# Editing a helical minibinder against Hfx-Cass5

The starting design was an 80-residue minibinder that laid two helices against a bacterial target, the integron cassette protein Hfx-Cass5 domain-containing protein. All structures were modelled, and the effects on binding estimated from them have not been tested experimentally.

Target sequence: MENDNIAIIGIDESKRLYVTPMREEFPYIYRAAMQVNWDDNGKCLYSPVPSEWTYLQWFQQIIAAANSEYGVSLAISHGTQWESIDNDLKHQILTAMGYKT

Starting design: MSEEEILKKFEKEFHKREKKILQEFKKEFRKAVKKLAKKLGIEDVPAFEQQLWQIVKPPINAAFAELHEKEKEKLEKALQ

Structure prediction before any mutation:
Amino acid sequence: MENDNIAIIGIDESKRLYVTPMREEFPYIYRAAMQVNWDDNGKCLYSPVPSEWTYLQWFQQIIAAANSEYGVSLAISHGTQWESIDNDLKHQILTAMGYKT
Amino acid sequence: MSEEEILKKFEKEFHKREKKILQEFKKEFRKAVKKLAKKLGIEDVPAFEQQLWQIVKPPINAAFAELHEKEKEKLEKALQ
Repeated sequence: MENDNIAIIGIDESKRLYVTPMREEFPYIYRAAMQVNWDDNGKCLYSPVPSEWTYLQWFQQIIAAANSEYGVSLAISHGTQWESIDNDLKHQILTAMGYKT
Repeated sequence: MSEEEILKKFEKEFHKREKKILQEFKKEFRKAVKKLAKKLGIEDVPAFEQQLWQIVKPPINAAFAELHEKEKEKLEKALQ
């Protein structure tokens, strides 16, 4: 199993959650995941606009897809940038990843 | 164009075609799953969709892998 840090966790102008890895690329994620995709120009994994699932659930799906299909454990670090993520969602994500908040 | 460049182009074009076909299949798959979930009274439709995808994904991925190998072997023979 390989580890990589997350450079950015954000919500884009289209209201989709995205995760930018520090080093890894996931161009073939379309083989494994429903509704988790890779943007080769932006170098990020992204999910759909939430409707039935929350942003937290989509974040967890992105992390699970990277792990199950590529064997990559994406981790939050002190260097992770949070773009357009409010404090409540940030707290939910950190708690789900096992960090004390 | 070098052999390396030809093989790299083949890989790029194969994955572009694979992705397009899968995107079309996934669109229809999602429609069918929503209809089935409604009939069965399933609340968490995205979770149900992911579970069904894990069932159909292996034979689909295996079919693309076989096609990829056959087309690549054919191309490699042509380059000899």

The binder's first helix ran along target Tyr28, Tyr30 and Arg31, and both helices closed around target Met34. The connecting loop and the start of the second helix reached target Glu52 and Trp53. The binder had its own Trp53, which lay against target Met34.

## Arg30→Asn and Val45→Asn

The first candidate, Arg30→Asn with Val45→Asn, was predicted to destabilize the complex relative to the starting design. Binder Arg30 had rested on target Met34 and Gln35, while Val45 grazed target Glu52. Asparagine may have been too short to replace the arginine, but the candidate could not be placed reliably.

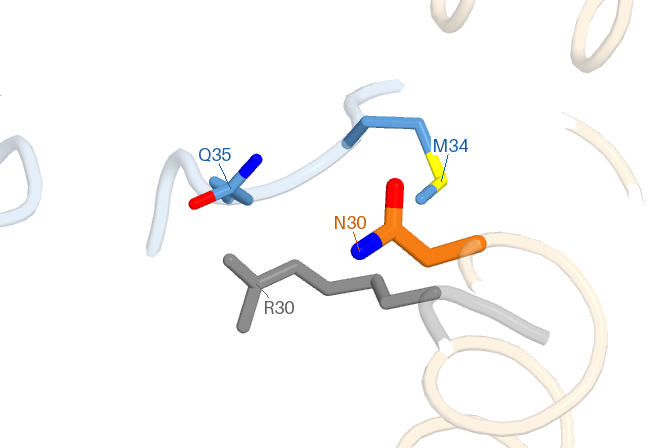
Arg30→Asn beside target Met34 and Gln35, with the old side chain gray, the new one orange and target residues blue. The close-ups each come from a single predicted structure, whose polar contacts are dashed; the text follows the consensus of the predictions, so the two can differ.

## Ala47→Val and Glu49→Val

Ala47→Val and Glu49→Val, in the second helix, left predicted stability about the same and were not kept. Val49 still packed against target Met34 but could not reproduce glutamate's hydrogen bond to target Gln35, and Val47 made no lasting contact. A new salt bridge from binder Lys34 to target Glu52 may have compensated.

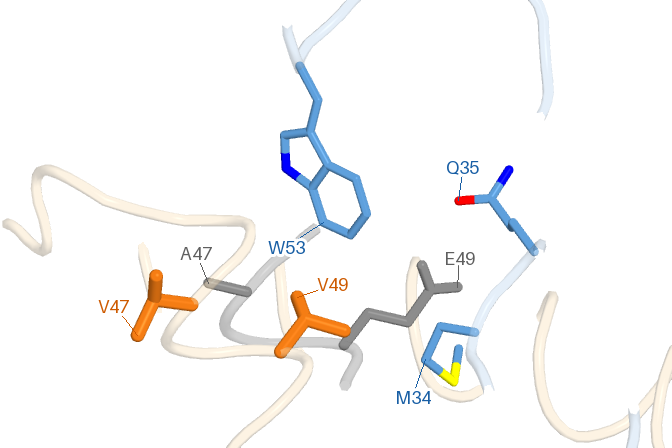
Glu49→Val and Ala47→Val with target Met34, Gln35 and Trp53.

## Leu7→Ile and Pro46→Asp

Destabilization was predicted for Leu7→Ile with Pro46→Asp. Binder Leu7 had no persistent target contact, whereas Pro46 sat against target Glu52 and Trp53. Loss of the proline ring was thus the likelier cause, although the new binding geometry was uncertain.

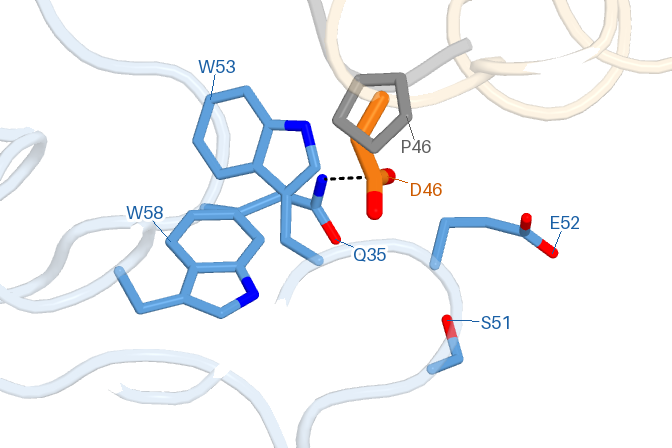
Pro46→Asp among target Gln35, Glu52, Trp53 and Trp58.

## Glu18→Met and Asn61→Trp

Glu18→Met with Asn61→Trp was predicted to be roughly neutral, so the starting design remained the running best. Methionine gave up glutamate's hydrogen bond to target Tyr30 and salt bridge with target Arg31. The large ring of binder Trp61 gained packing against that arginine, possibly offsetting the loss.

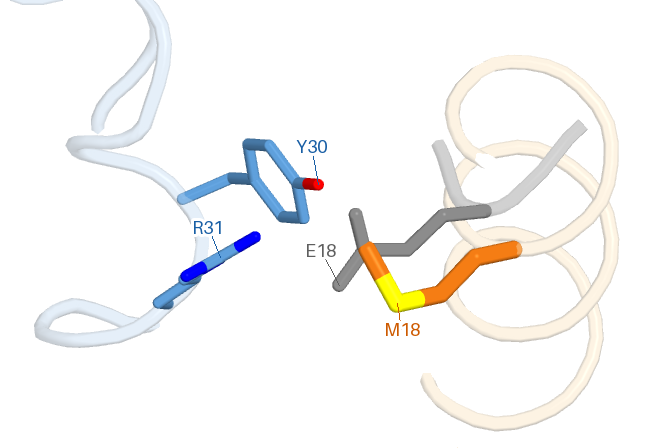
Glu18→Met beside target Tyr30 and Arg31.

## Val45→Asn and Trp53→Lys

Val45→Asn with Trp53→Lys was predicted to destabilize the complex greatly. Binder Trp53 had covered target Met34 and hydrogen-bonded to the backbone of target Ala32. No dependable arrangement emerged, plausibly because flexible, charged lysine lacks the indole's broad nonpolar face, though Asn45 may have contributed.

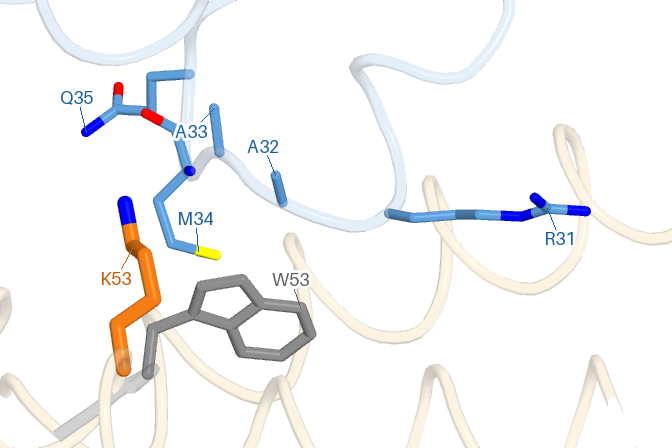
Trp53→Lys, overlaid on the earlier pose, with target Arg31 through Gln35.

## Pro46→Ile and Glu49→Met

Together, Pro46→Ile and Glu49→Met were predicted to destabilize the complex. They replaced the ring lying on target Glu52 and Trp53 and the carboxylate bonded to target Gln35. Hydrophobic bulk seemed a poor substitute, but the binder's position was too uncertain to show why.

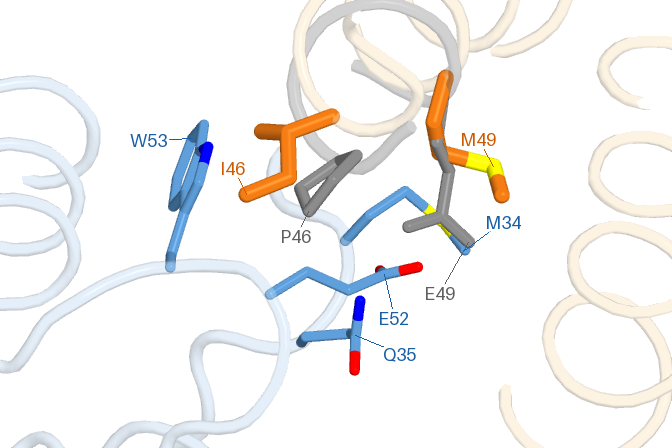
Pro46→Ile and Glu49→Met, overlaid on the earlier pose, with target Met34, Gln35, Glu52 and Trp53.

## Gln50→Val and Trp53→Ile

A large destabilization was predicted for Gln50→Val with Trp53→Ile. Both original binder residues had packed against target Met34 and hydrogen-bonded to the target backbone, with Gln50 also bonding to target Gln61. Valine and isoleucine side chains cannot form such bonds, which may explain why no convincing fit was found.

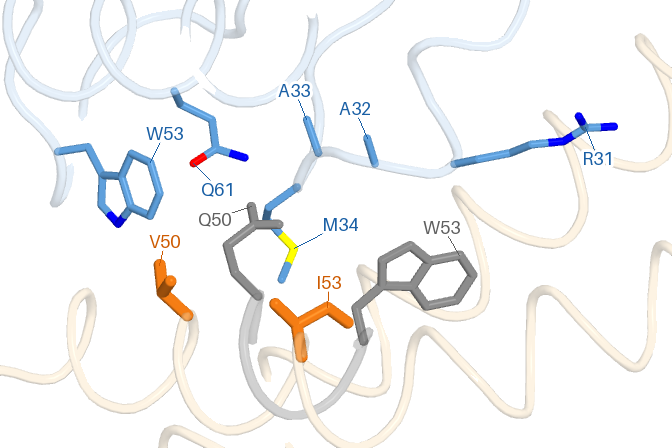
Trp53→Ile and Gln50→Val with target Ala32, Met34, Trp53 and Gln61.

## Glu18→Thr and Pro46→Lys

Glu18→Thr with Pro46→Lys was expected to destabilize the complex. The edits removed the acidic partner of target Arg31 and the proline against target Trp53, at opposite ends of the interface. Either loss could have mattered, and the new contacts could not be assigned.

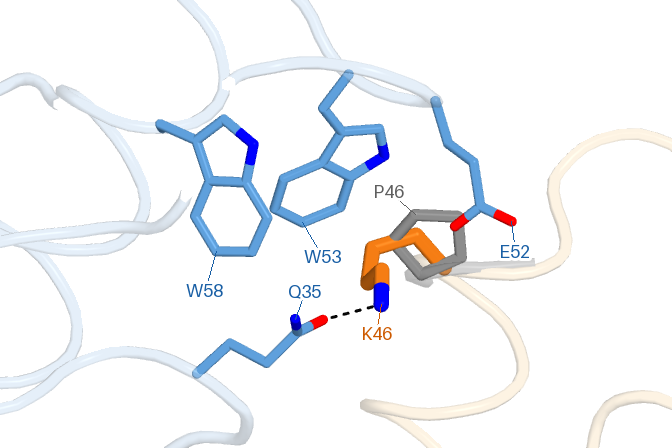
Pro46→Lys near target Gln35, Glu52, Trp53 and Trp58.

## Arg30→Phe and Gln54→Ala

Pairing Arg30→Phe with Gln54→Ala was predicted to destabilize the complex. Binder Phe30 retained packing against target Met34 and Gln35, while Ala54 lost a faint contact with target Ala32. Despite new contacts elsewhere, binder Phe29 left target Met34 and binder Asp44 lost its hydrogen bond to target Trp53, suggesting a less favorable seating.

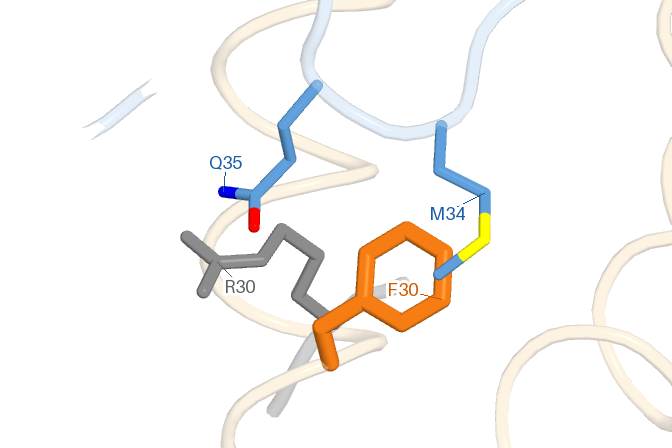
Arg30→Phe beside target Met34 and Gln35.

## Lys26→Arg and Glu49→Lys

Lys26→Arg with Glu49→Lys was predicted to destabilize the complex severely. Binder Lys26 had lain across target Met34 and hydrogen-bonded to the backbone of target Tyr30 and Ala33. Arginine's broader head may not have fitted there, but the charge reversal at binder position 49 could also have mattered, and the geometry remained unresolved.

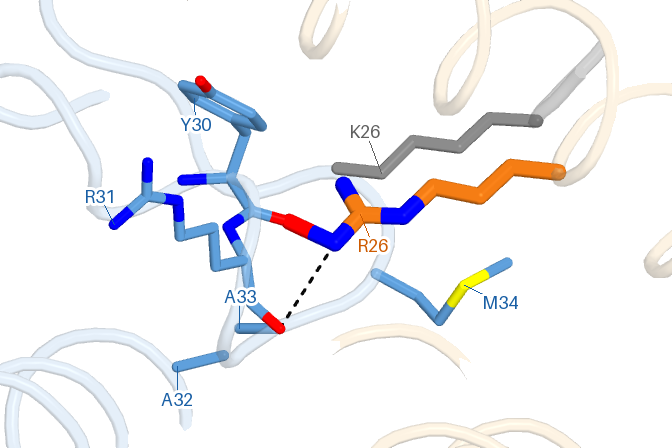
Lys26→Arg with target Tyr30 through Met34.

## Lys19→His and Gln54→Asn

Lys19→His with Gln54→Asn was predicted to stabilize the complex greatly, and this candidate became the running best. The edited sites explained little: His19 still packed against target Tyr30, and Asn54 only brushed target Ala32. Elsewhere, binder Gln50 and Lys57 gained hydrogen bonds to the backbone of target Ala32, and binder Trp53 to that of target Arg31. This improved backbone pairing may have outweighed some lost packing against target Met34, though neither edit could be credited alone.

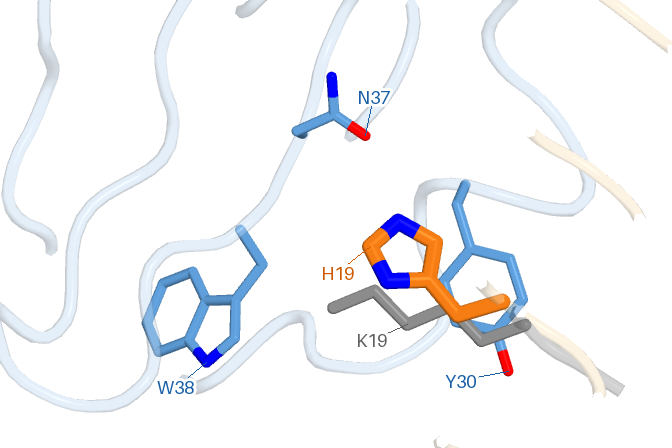
Lys19→His near target Tyr30, Asn37 and Trp38.

## Pro46→Gly and Asn54→Ile

Against the new running best, Pro46→Gly with Asn54→Ile was predicted to destabilize the complex sharply. Glycine scarcely reached target Glu52 and Trp53, Ile54 made no lasting contact, and the newly gained backbone bonds from binder Gln50 and Trp53 disappeared. Proline may have supplied both packing surface and a rigid start to the second helix.

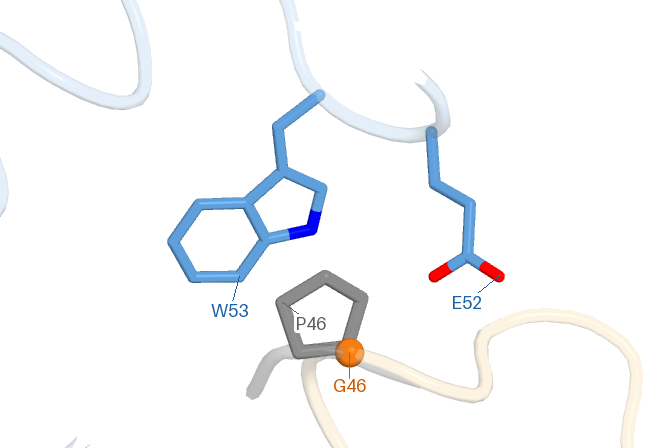
Pro46→Gly beside target Glu52 and Trp53.

## Gln23→Glu and Lys57→Asn

Gln23→Glu and Lys57→Asn were predicted to stabilize the complex, and both were carried into the running best. Binder Glu23 only skimmed target Tyr30 and Asn37. Binder Asn57 surrendered lysine's packing and backbone bond at target Ala32, along with a salt bridge to target Glu69. These contacts did not explain the improvement.

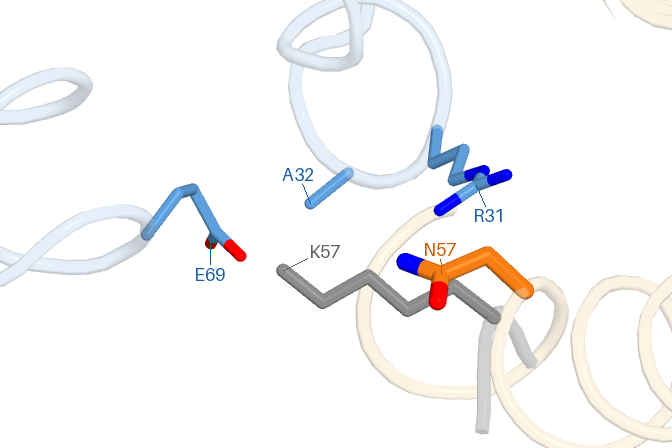
Lys57→Asn with target Arg31, Ala32 and Glu69.

## His19→Ile and Lys26→Ile

Strong destabilization was predicted for His19→Ile with Lys26→Ile. These first-helix edits removed a ring resting on target Tyr30 and an amine bonded to the backbone of target Tyr30 and Ala33. No trustworthy placement resulted. As with the earlier arginine candidate, the outcome was consistent with a need for lysine's slender shape and polar tip at position 26.

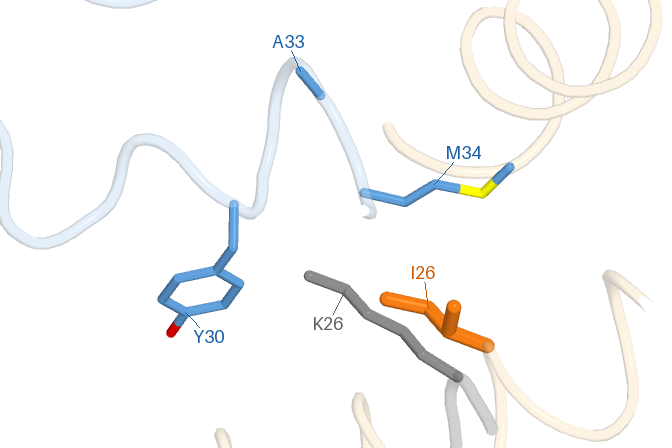
Lys26→Ile with target Tyr30, Ala33 and Met34.

## Asp44→Met and Trp53→Gln

Asp44→Met with Trp53→Gln was predicted to destabilize the complex greatly, leaving its geometry undefined. Binder Asp44, in the loop, had hydrogen-bonded to target Trp53, while the binder's tryptophan covered target Ala32 and Met34. Glutamine can still donate a hydrogen bond, so the missing aromatic surface was a plausible cause, alongside the loop edit.

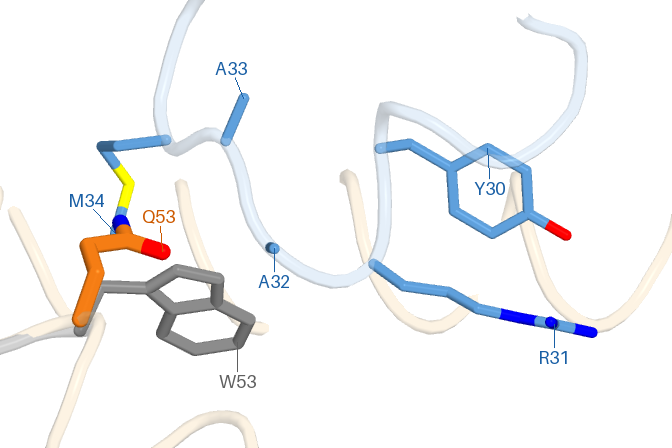
Trp53→Gln, overlaid on the earlier pose, with target Tyr30 through Met34.

## Leu22→Phe and Asp44→His

Combining Leu22→Phe with Asp44→His was predicted to destabilize the complex. Phenylalanine met target Tyr30 and Arg31 as leucine had, finding no new partner for its bulk. Histidine lost aspartate's hydrogen bond and packing with target Trp53, perhaps loosening the loop's hold.

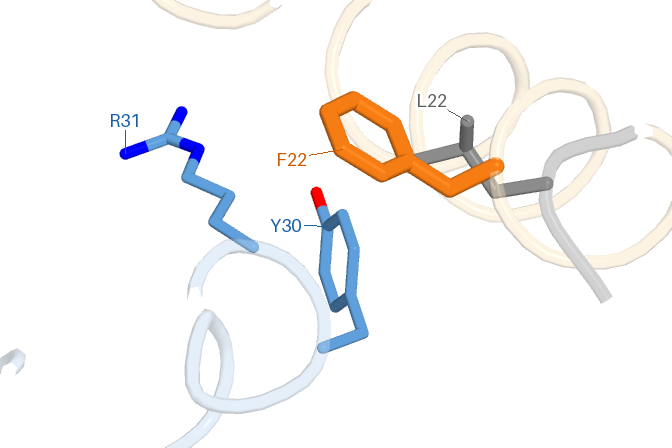
Leu22→Phe beside target Tyr30 and Arg31.

## Pro46→Lys and Gln50→Phe

The candidate bearing Pro46→Lys and Gln50→Phe was predicted to destabilize the complex. Lys46 formed a salt bridge with target Glu52, and Phe50 packed among target Met34, Trp53, Trp58 and Gln61. However, the bonds from binder positions 50 and 53 to the target backbone were lost, and binder Glu49 approached the like-charged target Glu52. These costs apparently exceeded the gains.

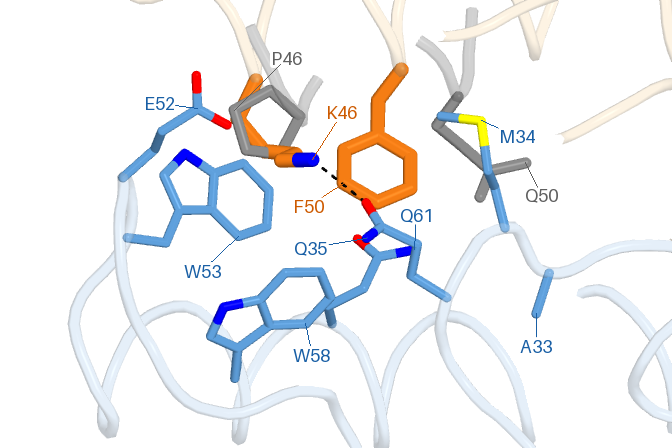
Gln50→Phe and Pro46→Lys among target Met34, Gln35, Glu52, Trp53, Trp58 and Gln61.

## His15→Asp and Lys34→Gly

Predicted stability was essentially unchanged by His15→Asp with Lys34→Gly, and neither edit was kept. Asp15 packed against and hydrogen-bonded to target Tyr28, perhaps compensating for histidine's lost bonds to target Tyr30 and Arg31. Glycine removed the salt bridge to target Glu52, which seemed dispensable in this pairing.

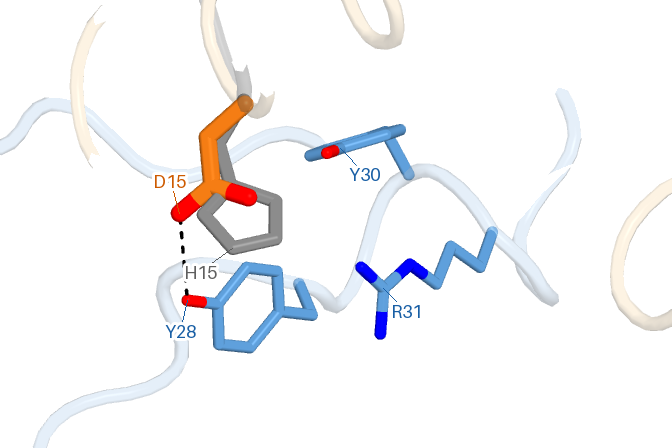
His15→Asp with target Tyr28, Tyr30 and Arg31.

## Lys34→Met and Ala47→Ser

Lys34→Met with Ala47→Ser was predicted to destabilize the complex. Methionine lost the salt bridge to target Glu52, and serine lost a slight contact with target Trp53. Because the glycine candidate had shed the same bridge without a net penalty, that loss alone was an insufficient explanation.

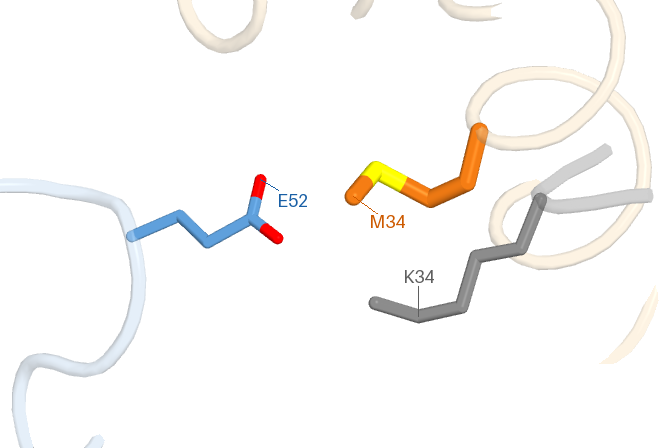
Lys34→Met beside target Glu52.

## The final design

The best design overall carried Lys19→His, Gln23→Glu, Gln54→Asn and Lys57→Asn. Together they were predicted to stabilize the complex greatly relative to the start, and the interface was modelled with confidence.

Final design: MSEEEILKKFEKEFHKREHKILEEFKKEFRKAVKKLAKKLGIEDVPAFEQQLWNIVNPPINAAFAELHEKEKEKLEKALQ

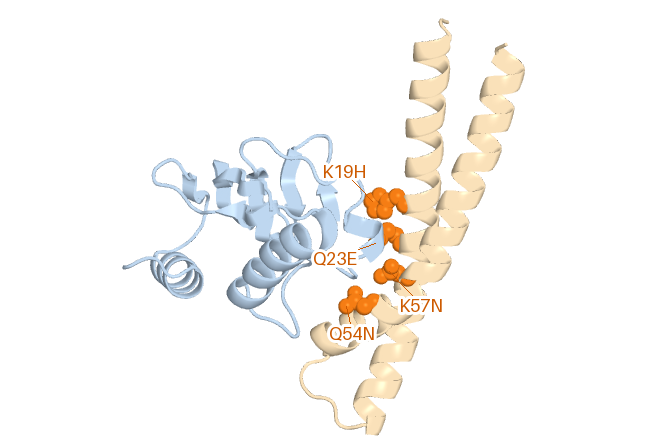
The final complex, with the target pale blue, the binder pale orange and side chains differing from the start as orange spheres.

## What the target wants from a binder

The predictions favored a binder that enclosed target Met34 while hydrogen-bonding to the target backbone from Tyr30 to Met34. Binder Lys26, Gln50 and Trp53 supplied long side chains with hydrogen-bond donors, and Phe29 and Arg30 added packing. Around target Tyr30 and Arg31, the favored design offered histidines at 15 and 19, acidic Glu18, aliphatic Leu22 and polar Asn61, although positions 15, 18 and 61 tolerated change. Target Trp53 was best met by binder Asp44 and compact, rigid Pro46.

Both predicted gains came from paired polar edits that left the residues around target Met34 in place and introduced asparagine at 54 or 57. Every candidate replacing binder Lys26, Arg30, Asp44, Pro46, Gln50 or Trp53 was predicted to destabilize the complex, always severely for Lys26 and Trp53, though no edit was tested alone. Above all, the predictions argued against trading backbone hydrogen bonds for hydrophobic bulk.